# Tuning a minibinder against a Shewanella STAS domain protein

The target is a STAS domain-containing protein from Shewanella, possibly just one domain of it: MATFTQKDKVCHISGQLGQSDVIDLWPKKESLLAPDTQVLELSLLEFSDSAGVAFLFELASLVANKGQKLVLKAPANQLRKLIQLYDLKDFFVKEVI

The starting design is a 63-residue minibinder: MSEEERERILRRARSHGLAYAIFQERIRRSKGGPPELEARLARRAGEVRREAMREAAELLASQ

Modelled complex:
Amino acid sequence: MATFTQKDKVCHISGQLGQSDVIDLWPKKESLLAPDTQVLELSLLEFSDSAGVAFLFELASLVANKGQKLVLKAPANQLRKLIQLYDLKDFFVKEVI
Amino acid sequence: MSEEERERILRRARSHGLAYAIFQERIRRSKGGPPELEARLARRAGEVRREAMREAAELLASQ
């Protein structure tokens, strides 16, 4: 199960974000990120699949309704490939670091 | 075909299906029609799901 750790405007996501995790997290999706979140730090997200990528997009969209786009920091290769597969890069600010 | 490969194919199909459902739910929430980028993503998610379902159907037909 993924764990969300908020540090100022950066939310660190760790663990696994697969189909069953998304189902379990879906009811609380509006409370996982602080309203002023600007960065998702992903270096400790060990696993994600297509459901996980779609869920990150859902979270980014909830924040975008407040005029912000999220930066994805340090996504693993698996997640990068999924972002490319779904053509999602236009919905995130490009990773700077 | 190994049991592990069969499970991988079916798990992949389920994962893409949930992703598709999430994108479709966003379109449903977009009153008056979805933004162009979200409509493009919904179409892309549909393509990805169809490919995964074709792979799963081929697996089942080979049983």

The site is mostly helical. The target offers a hydrophobic surface that includes Trp26, Ala54, Phe57, Leu85, Tyr86, Leu88 and Phe91, with polar groups at Asp49, Ser50, Glu58 and Asp90. The binder's first helix lies across the target from Asp49 to Ser61 and reaches Gln19 to Lys29, while its second covers the target from Leu85 to Phe91.

All structures and changes in binding here are computed predictions, not measurements. Each variant makes substitutions in the current lead, the best binder so far.

## 1. Positions 15, 22, 26 and 40

What happens with alanine in place of Ser15, glutamine in place of Ile22, lysine in place of Arg26 and tyrosine in place of Arg40?

Result: Computed binding goes down sharply, and no reliable pose emerges. In the lead, Ser15 hydrogen-bonds to target Asp49, Ile22 and Arg26 rest against target Trp26 and Phe57 respectively, and Arg40 forms salt bridges with target Asp87 and Asp90. The loss cannot be assigned to any one substitution.

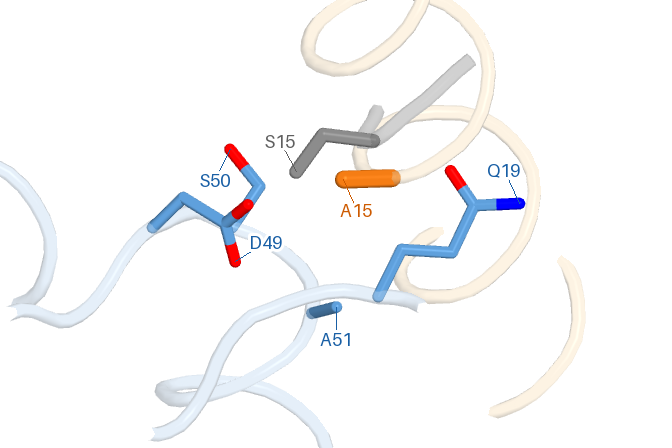
Alanine in place of Ser15 near target Asp49, Ser50 and Ala51, with the old side chain gray, the new one orange and target residues blue. Throughout, dashed lines are the polar contacts of just the one model drawn; the text goes by what most predictions agree on, which may be fewer bonds.

## 2. Positions 14, 19, 23 and 26

How does the first helix fare with histidine in place of Arg14, tryptophan in place of both Ala19 and Phe23, and tyrosine in place of Arg26?

Result: This variant is predicted to bind far more weakly and cannot be placed with confidence. Ala19 and Phe23 both sit against target Tyr86 in the lead, so two tryptophans may overcrowd that spot.

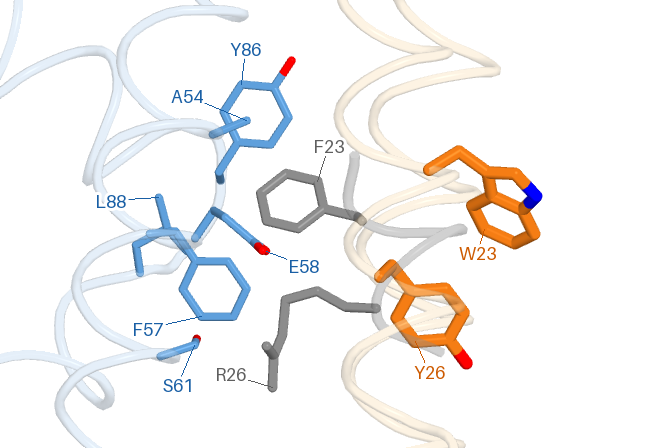
Tyrosine in place of Arg26 and tryptophan in place of Phe23, overlaid on the lead's pose near target Phe57, Glu58 and Tyr86.

## 3. Position 23

What does leucine in place of Phe23 do on its own?

Result: It is predicted to be strongly deleterious, leaving the pose uncertain. The phenylalanine ring nestles among target Ala54, Phe57, Tyr86 and Leu88. Leucine is also hydrophobic, but probably lacks the size and flat face to fill that space.

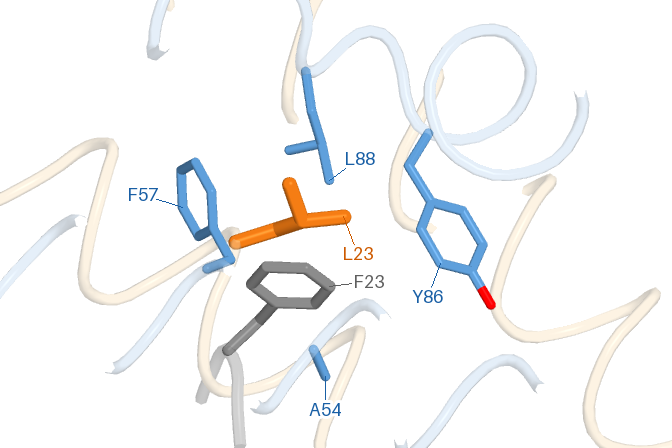
Leucine in place of Phe23, among target Ala54, Phe57, Tyr86 and Leu88.

## 4. Position 19

One helical turn away, what about glutamine in place of Ala19?

Result: Affinity is expected to fall greatly, with no dependable model of the complex. The alanine methyl lies against target Ser50 and Tyr86, which seem to leave little room for a longer side chain.

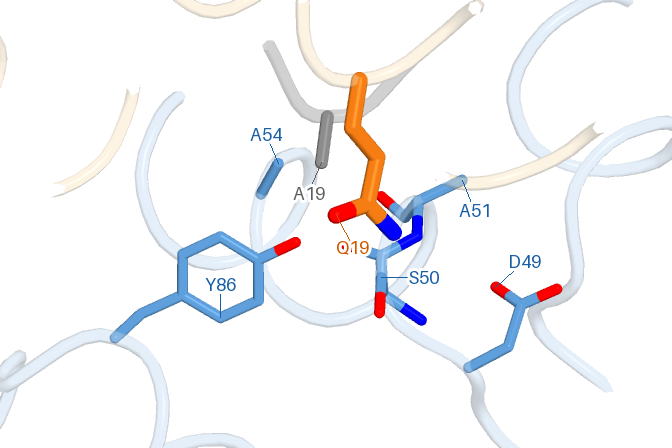
Glutamine in place of Ala19, overlaid on the lead's pose near target Ser50, Ala54 and Tyr86.

## 5. Positions 14, 15, 16 and 18

What follows from histidine in place of Arg14, glutamine in place of Ser15, leucine in place of His16 and isoleucine in place of Leu18?

Result: By the model, binding is much less likely, and the pose is unresolved. The lead's Ser15 hydrogen-bonds to target Asp49, and its His16 to target Ser50 and Tyr86. Crowding this polar patch may be responsible, though no substitution is isolated.

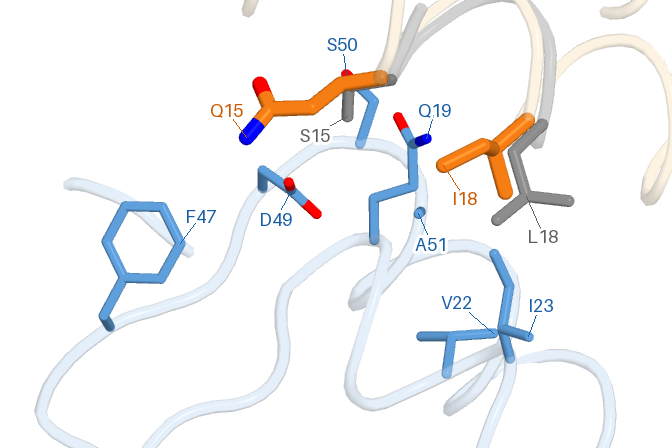
Isoleucine in place of Leu18 and glutamine in place of Ser15, overlaid on the lead's pose near target Gln19, Ile23 and Asp49.

## 6. Position 23

How does asparagine in place of Phe23 compare with the lead?

Result: Computed binding drops steeply, without a convincing pose. A small polar amide is presumably a poor substitute for a ring lying against target Phe57, Tyr86 and Leu88.

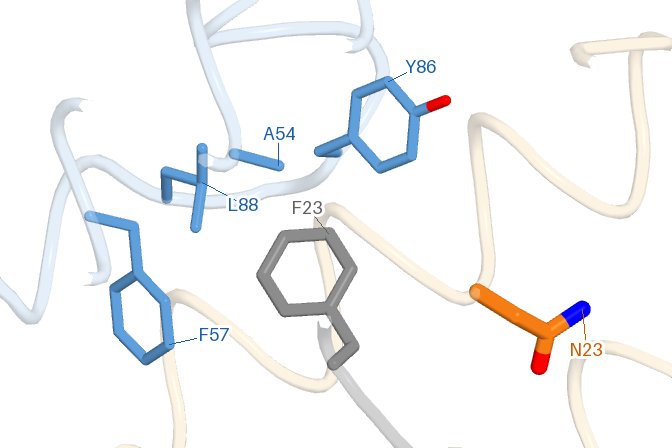
Asparagine in place of Phe23, overlaid on the lead's pose among target Ala54, Phe57, Tyr86 and Leu88.

## 7. Positions 18, 23, 37 and 45

What if both helices change, with tyrosine in place of Leu18, methionine in place of both Phe23 and Leu37, and valine in place of Ala45?

Result: The set is expected to reduce affinity greatly, and no trustworthy pose remains. It removes the Phe23 ring again and adds bulk where Leu18 meets target Ile23 and Ala45 meets target Tyr86. Any of these could contribute.

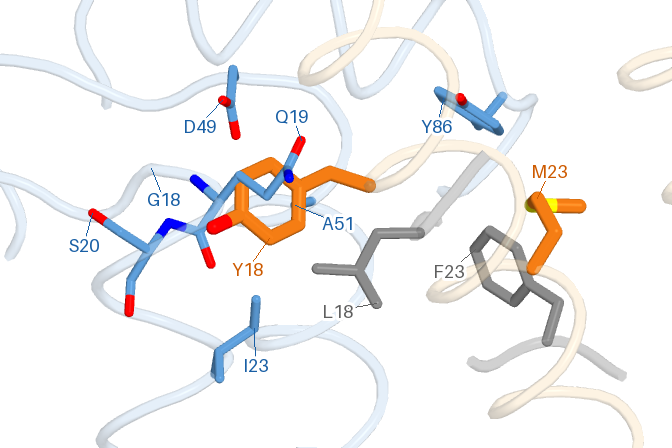
Methionine in place of Phe23 and tyrosine in place of Leu18, overlaid on the lead's pose near target Gln19, Ile23 and Tyr86.

## 8. Position 22

What is the effect of alanine in place of Ile22, in the first helix?

Result: Much weaker binding is predicted, with the binder's placement in doubt. Ile22 spans target Trp26 and Ala54, and a lone methyl probably leaves a gap there.

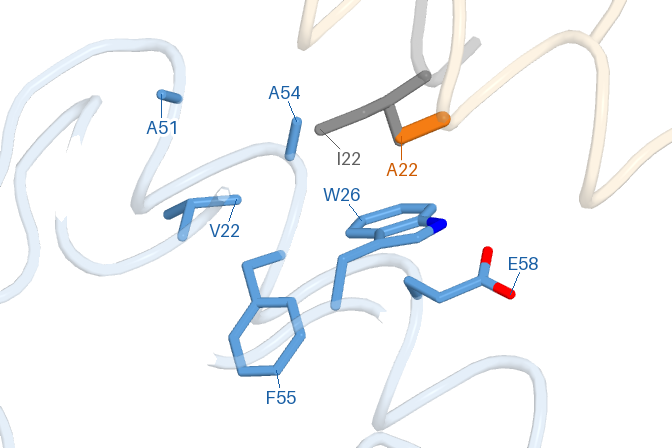
Alanine in place of Ile22, near target Trp26, Ala54 and Phe55.

## 9. Position 48

What is the effect of isoleucine in place of Val48, in the second helix?

Result: Much tighter binding is predicted, and this variant becomes the current lead. Both side chains touch target Leu85 and Tyr86, so the extra carbon may simply fill the space better. On the first helix, Ser15 and His16 also gain hydrogen bonds to target Ser50, suggesting that the whole binder seats more snugly.

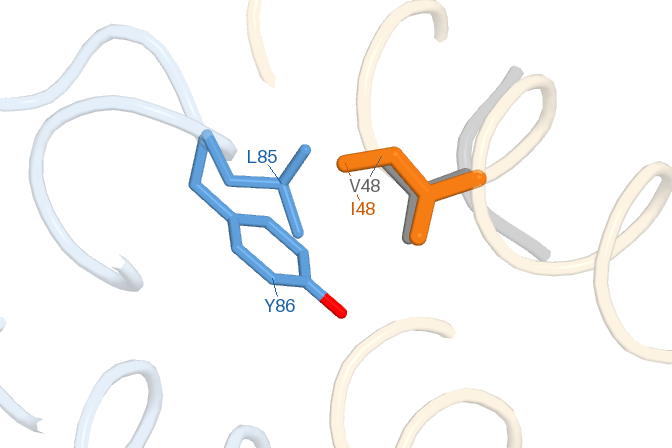
Isoleucine in place of Val48, beside target Leu85 and Tyr86.

## 10. Positions 7, 15, 16 and 41

What happens with glutamine in place of Glu7, alanine in place of Ser15, aspartate in place of His16 and phenylalanine in place of Leu41?

Result: The combination is predicted to be beneficial, and all four substitutions join Ile48 in the current lead. Leu41 touched target Phe57 and Leu88, and Phe41 also reaches target Asp87 and Phe91. Ala15 loses the serine's hydrogen bonds but stays against target Asp49. Asp16 hydrogen-bonds to target Ser50 while giving up target Tyr86, and position 7 makes no lasting contact either way. The broader ring may outweigh the lost bonds, but its share is not isolated.

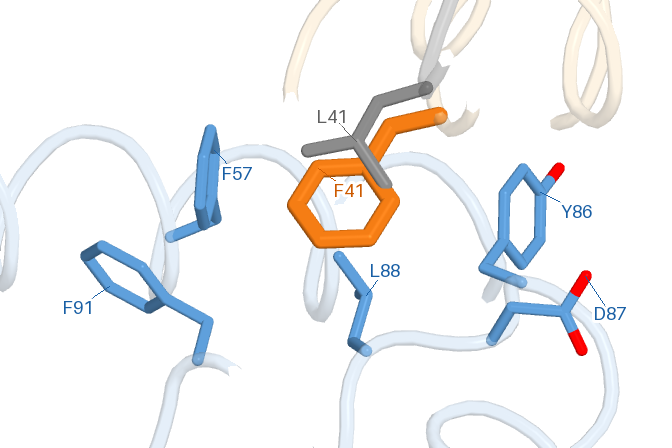
Phenylalanine in place of Leu41, among target Phe57, Asp87, Leu88 and Phe91.

## 11. Positions 14, 19, 23 and 26

How does this lead respond to asparagine in place of Arg14, threonine in place of Ala19, arginine in place of Phe23 and leucine in place of Arg26?

Result: It becomes far less likely to bind, by the model, and has no credible pose. Arg23 would bring a charge into hydrophobic surroundings, and Leu26 cannot keep the salt bridge to target Glu58. Both are plausible contributors.

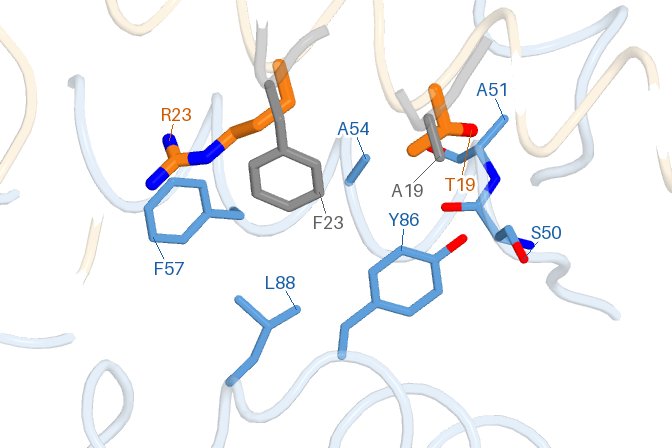
Arginine in place of Phe23 and threonine in place of Ala19, overlaid on the lead's pose near target Ser50, Phe57 and Tyr86.

## 12. Position 37

What does phenylalanine in place of Leu37 do in the second helix?

Result: It is predicted to be about neutral and is not kept. Leu37 has no stable contact in the current lead, whereas the ring reaches target Phe57 and Phe91. Meanwhile Arg40 loses its salt bridge to target Asp90, which may cancel the gain.

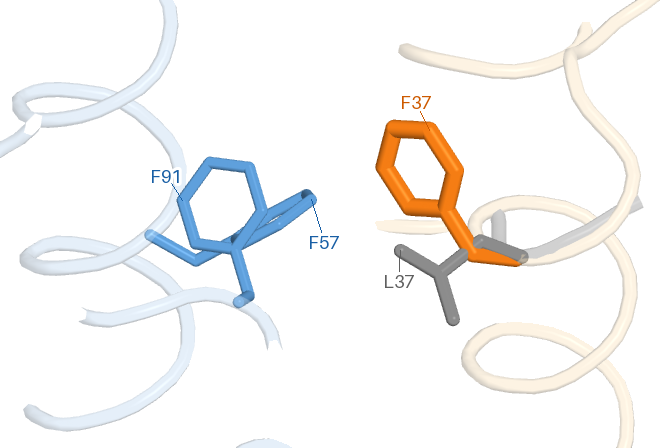
Phenylalanine in place of Leu37, beside target Phe57 and Phe91.

## 13. Positions 18, 23, 38 and 41

What comes of isoleucine in place of Leu18, leucine in place of Phe23, proline in place of Glu38 and tryptophan in place of Phe41?

Result: Computed binding falls a long way, and the complex is poorly defined. Leu23 was already damaging alone. Proline may also disturb the second helix, and tryptophan may be too large where Phe41 meets target Phe57 and Leu88.

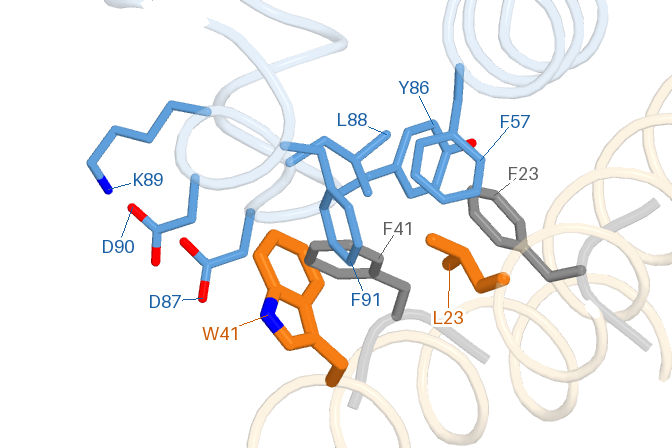
Tryptophan in place of Phe41 and leucine in place of Phe23, near target Phe57, Tyr86, Leu88 and Phe91.

## 14. Position 29

How does a charge reversal in the first helix fare, with glutamate in place of Arg29?

Result: It is expected to reduce affinity. Arg29 lies near the like charge of target Lys29 but forms a salt bridge with target Glu58. Glu29 engages neither, and binder Arg44 loses its packing against target Leu85. The salt bridge apparently matters more than the repulsion.

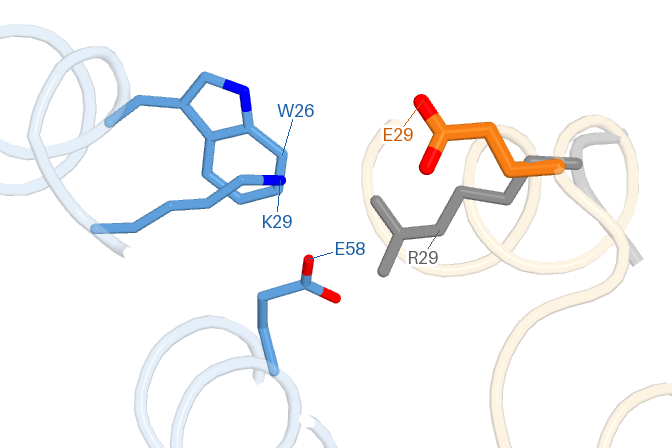
Glutamate in place of Arg29, near target Trp26, Lys29 and Glu58.

## 15. Position 18

What about phenylalanine in place of Leu18?

Result: The variant is predicted to bind much more weakly. The ring meets the same target residues as leucine: Gln19, Val22, Ile23 and Ala51. Asp16 gains a hydrogen bond to target Tyr86, while Arg14 leaves target Gln19 and Glu38 leaves target Phe57. The binder may shift, but these contacts do not fully explain so large a loss.

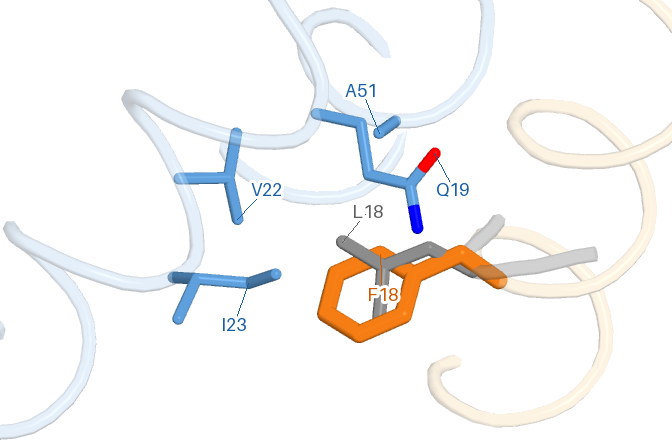
Phenylalanine in place of Leu18, among target Gln19, Val22, Ile23 and Ala51.

## 16. Position 15

What changes with leucine in place of Ala15?

Result: The substitution is predicted to be highly deleterious, with no settled pose. Serine and alanine both fit against target Asp49, whereas leucine here and glutamine in variant 5 accompany large losses. Space is probably the constraint.

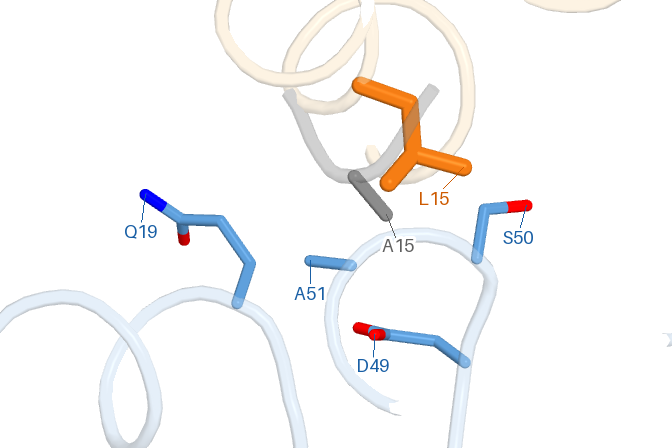
Leucine in place of Ala15, overlaid on the lead's pose near target Asp49, Ser50 and Ala51.

## 17. Position 26

How does serine in place of Arg26 fare?

Result: Computed binding goes down markedly. Arginine lies along target Phe57, pairs with target Glu58 and hydrogen-bonds to target Ser61, while serine manages only a hydrogen bond to that glutamate. Binder Arg14 and Glu38 also lose contacts, and new packing of Glu25 against target Trp26 apparently cannot compensate.

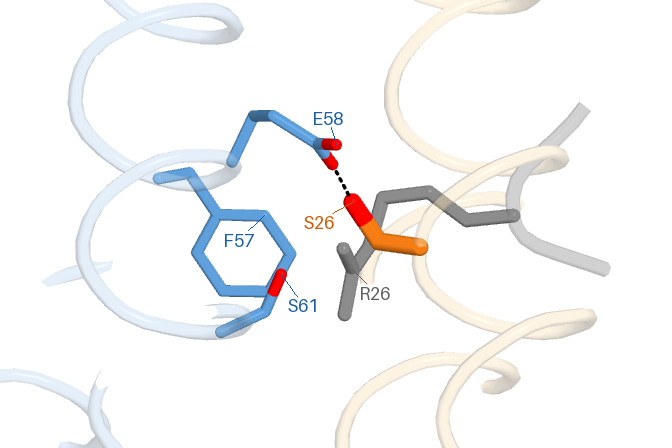
Serine in place of Arg26, near target Phe57, Glu58 and Ser61.

## 18. Position 41

What does serine in place of Phe41 do?

Result: A large reduction in affinity is expected, and no reliable pose is found. A small hydroxyl side chain probably cannot cover target Phe57, Leu88 and Phe91 as the ring does.

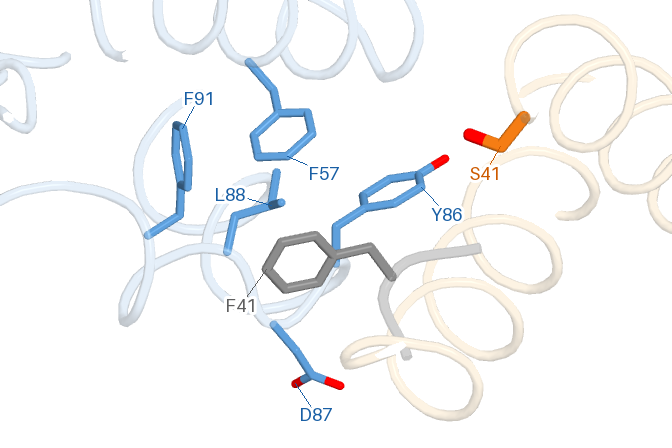
Serine in place of Phe41, overlaid on the lead's pose near target Phe57, Leu88 and Phe91.

## The best design and what the target wants

The best design is variant 10, which carries Gln7, Ala15, Asp16, Phe41 and Ile48 and is predicted to bind far more tightly than the start, with a confidently modelled interface: MSEEERQRILRRARADGLAYAIFQERIRRSKGGPPELEARFARRAGEIRREAMREAAELLASQ

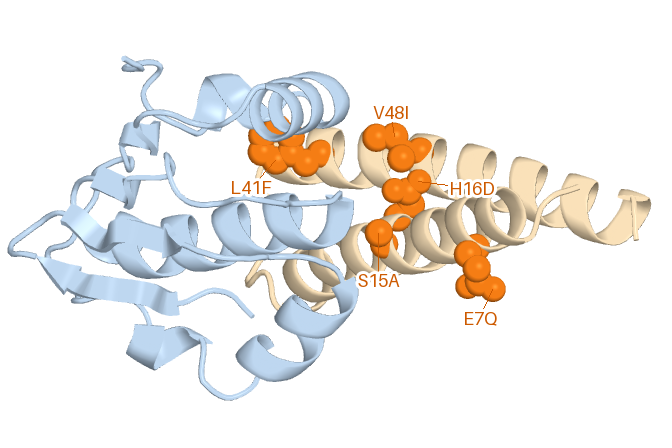
The whole final complex, with the target pale blue, the binder pale orange and side chains that differ from the start as orange spheres.

The predictions favor a closely fitted hydrophobic core. On the binder's first helix, that means phenylalanine at 23 against target Phe57 and Tyr86, isoleucine at 22 against target Trp26, and leucine rather than phenylalanine at 18. On the second, they favor isoleucine over valine at 48 and a large hydrophobic residue at 41, where phenylalanine arrived as part of a group.

Around this core, they favor small side chains at 15 and 19, and arginines at 26 and 29 to pair with target Glu58. Every lead also has a hydrogen-bonding partner for target Ser50 at 16. They argue against adding bulk at 15, 18 or 19, shrinking 22, 23, 26 or 41, and reversing the charge at 29.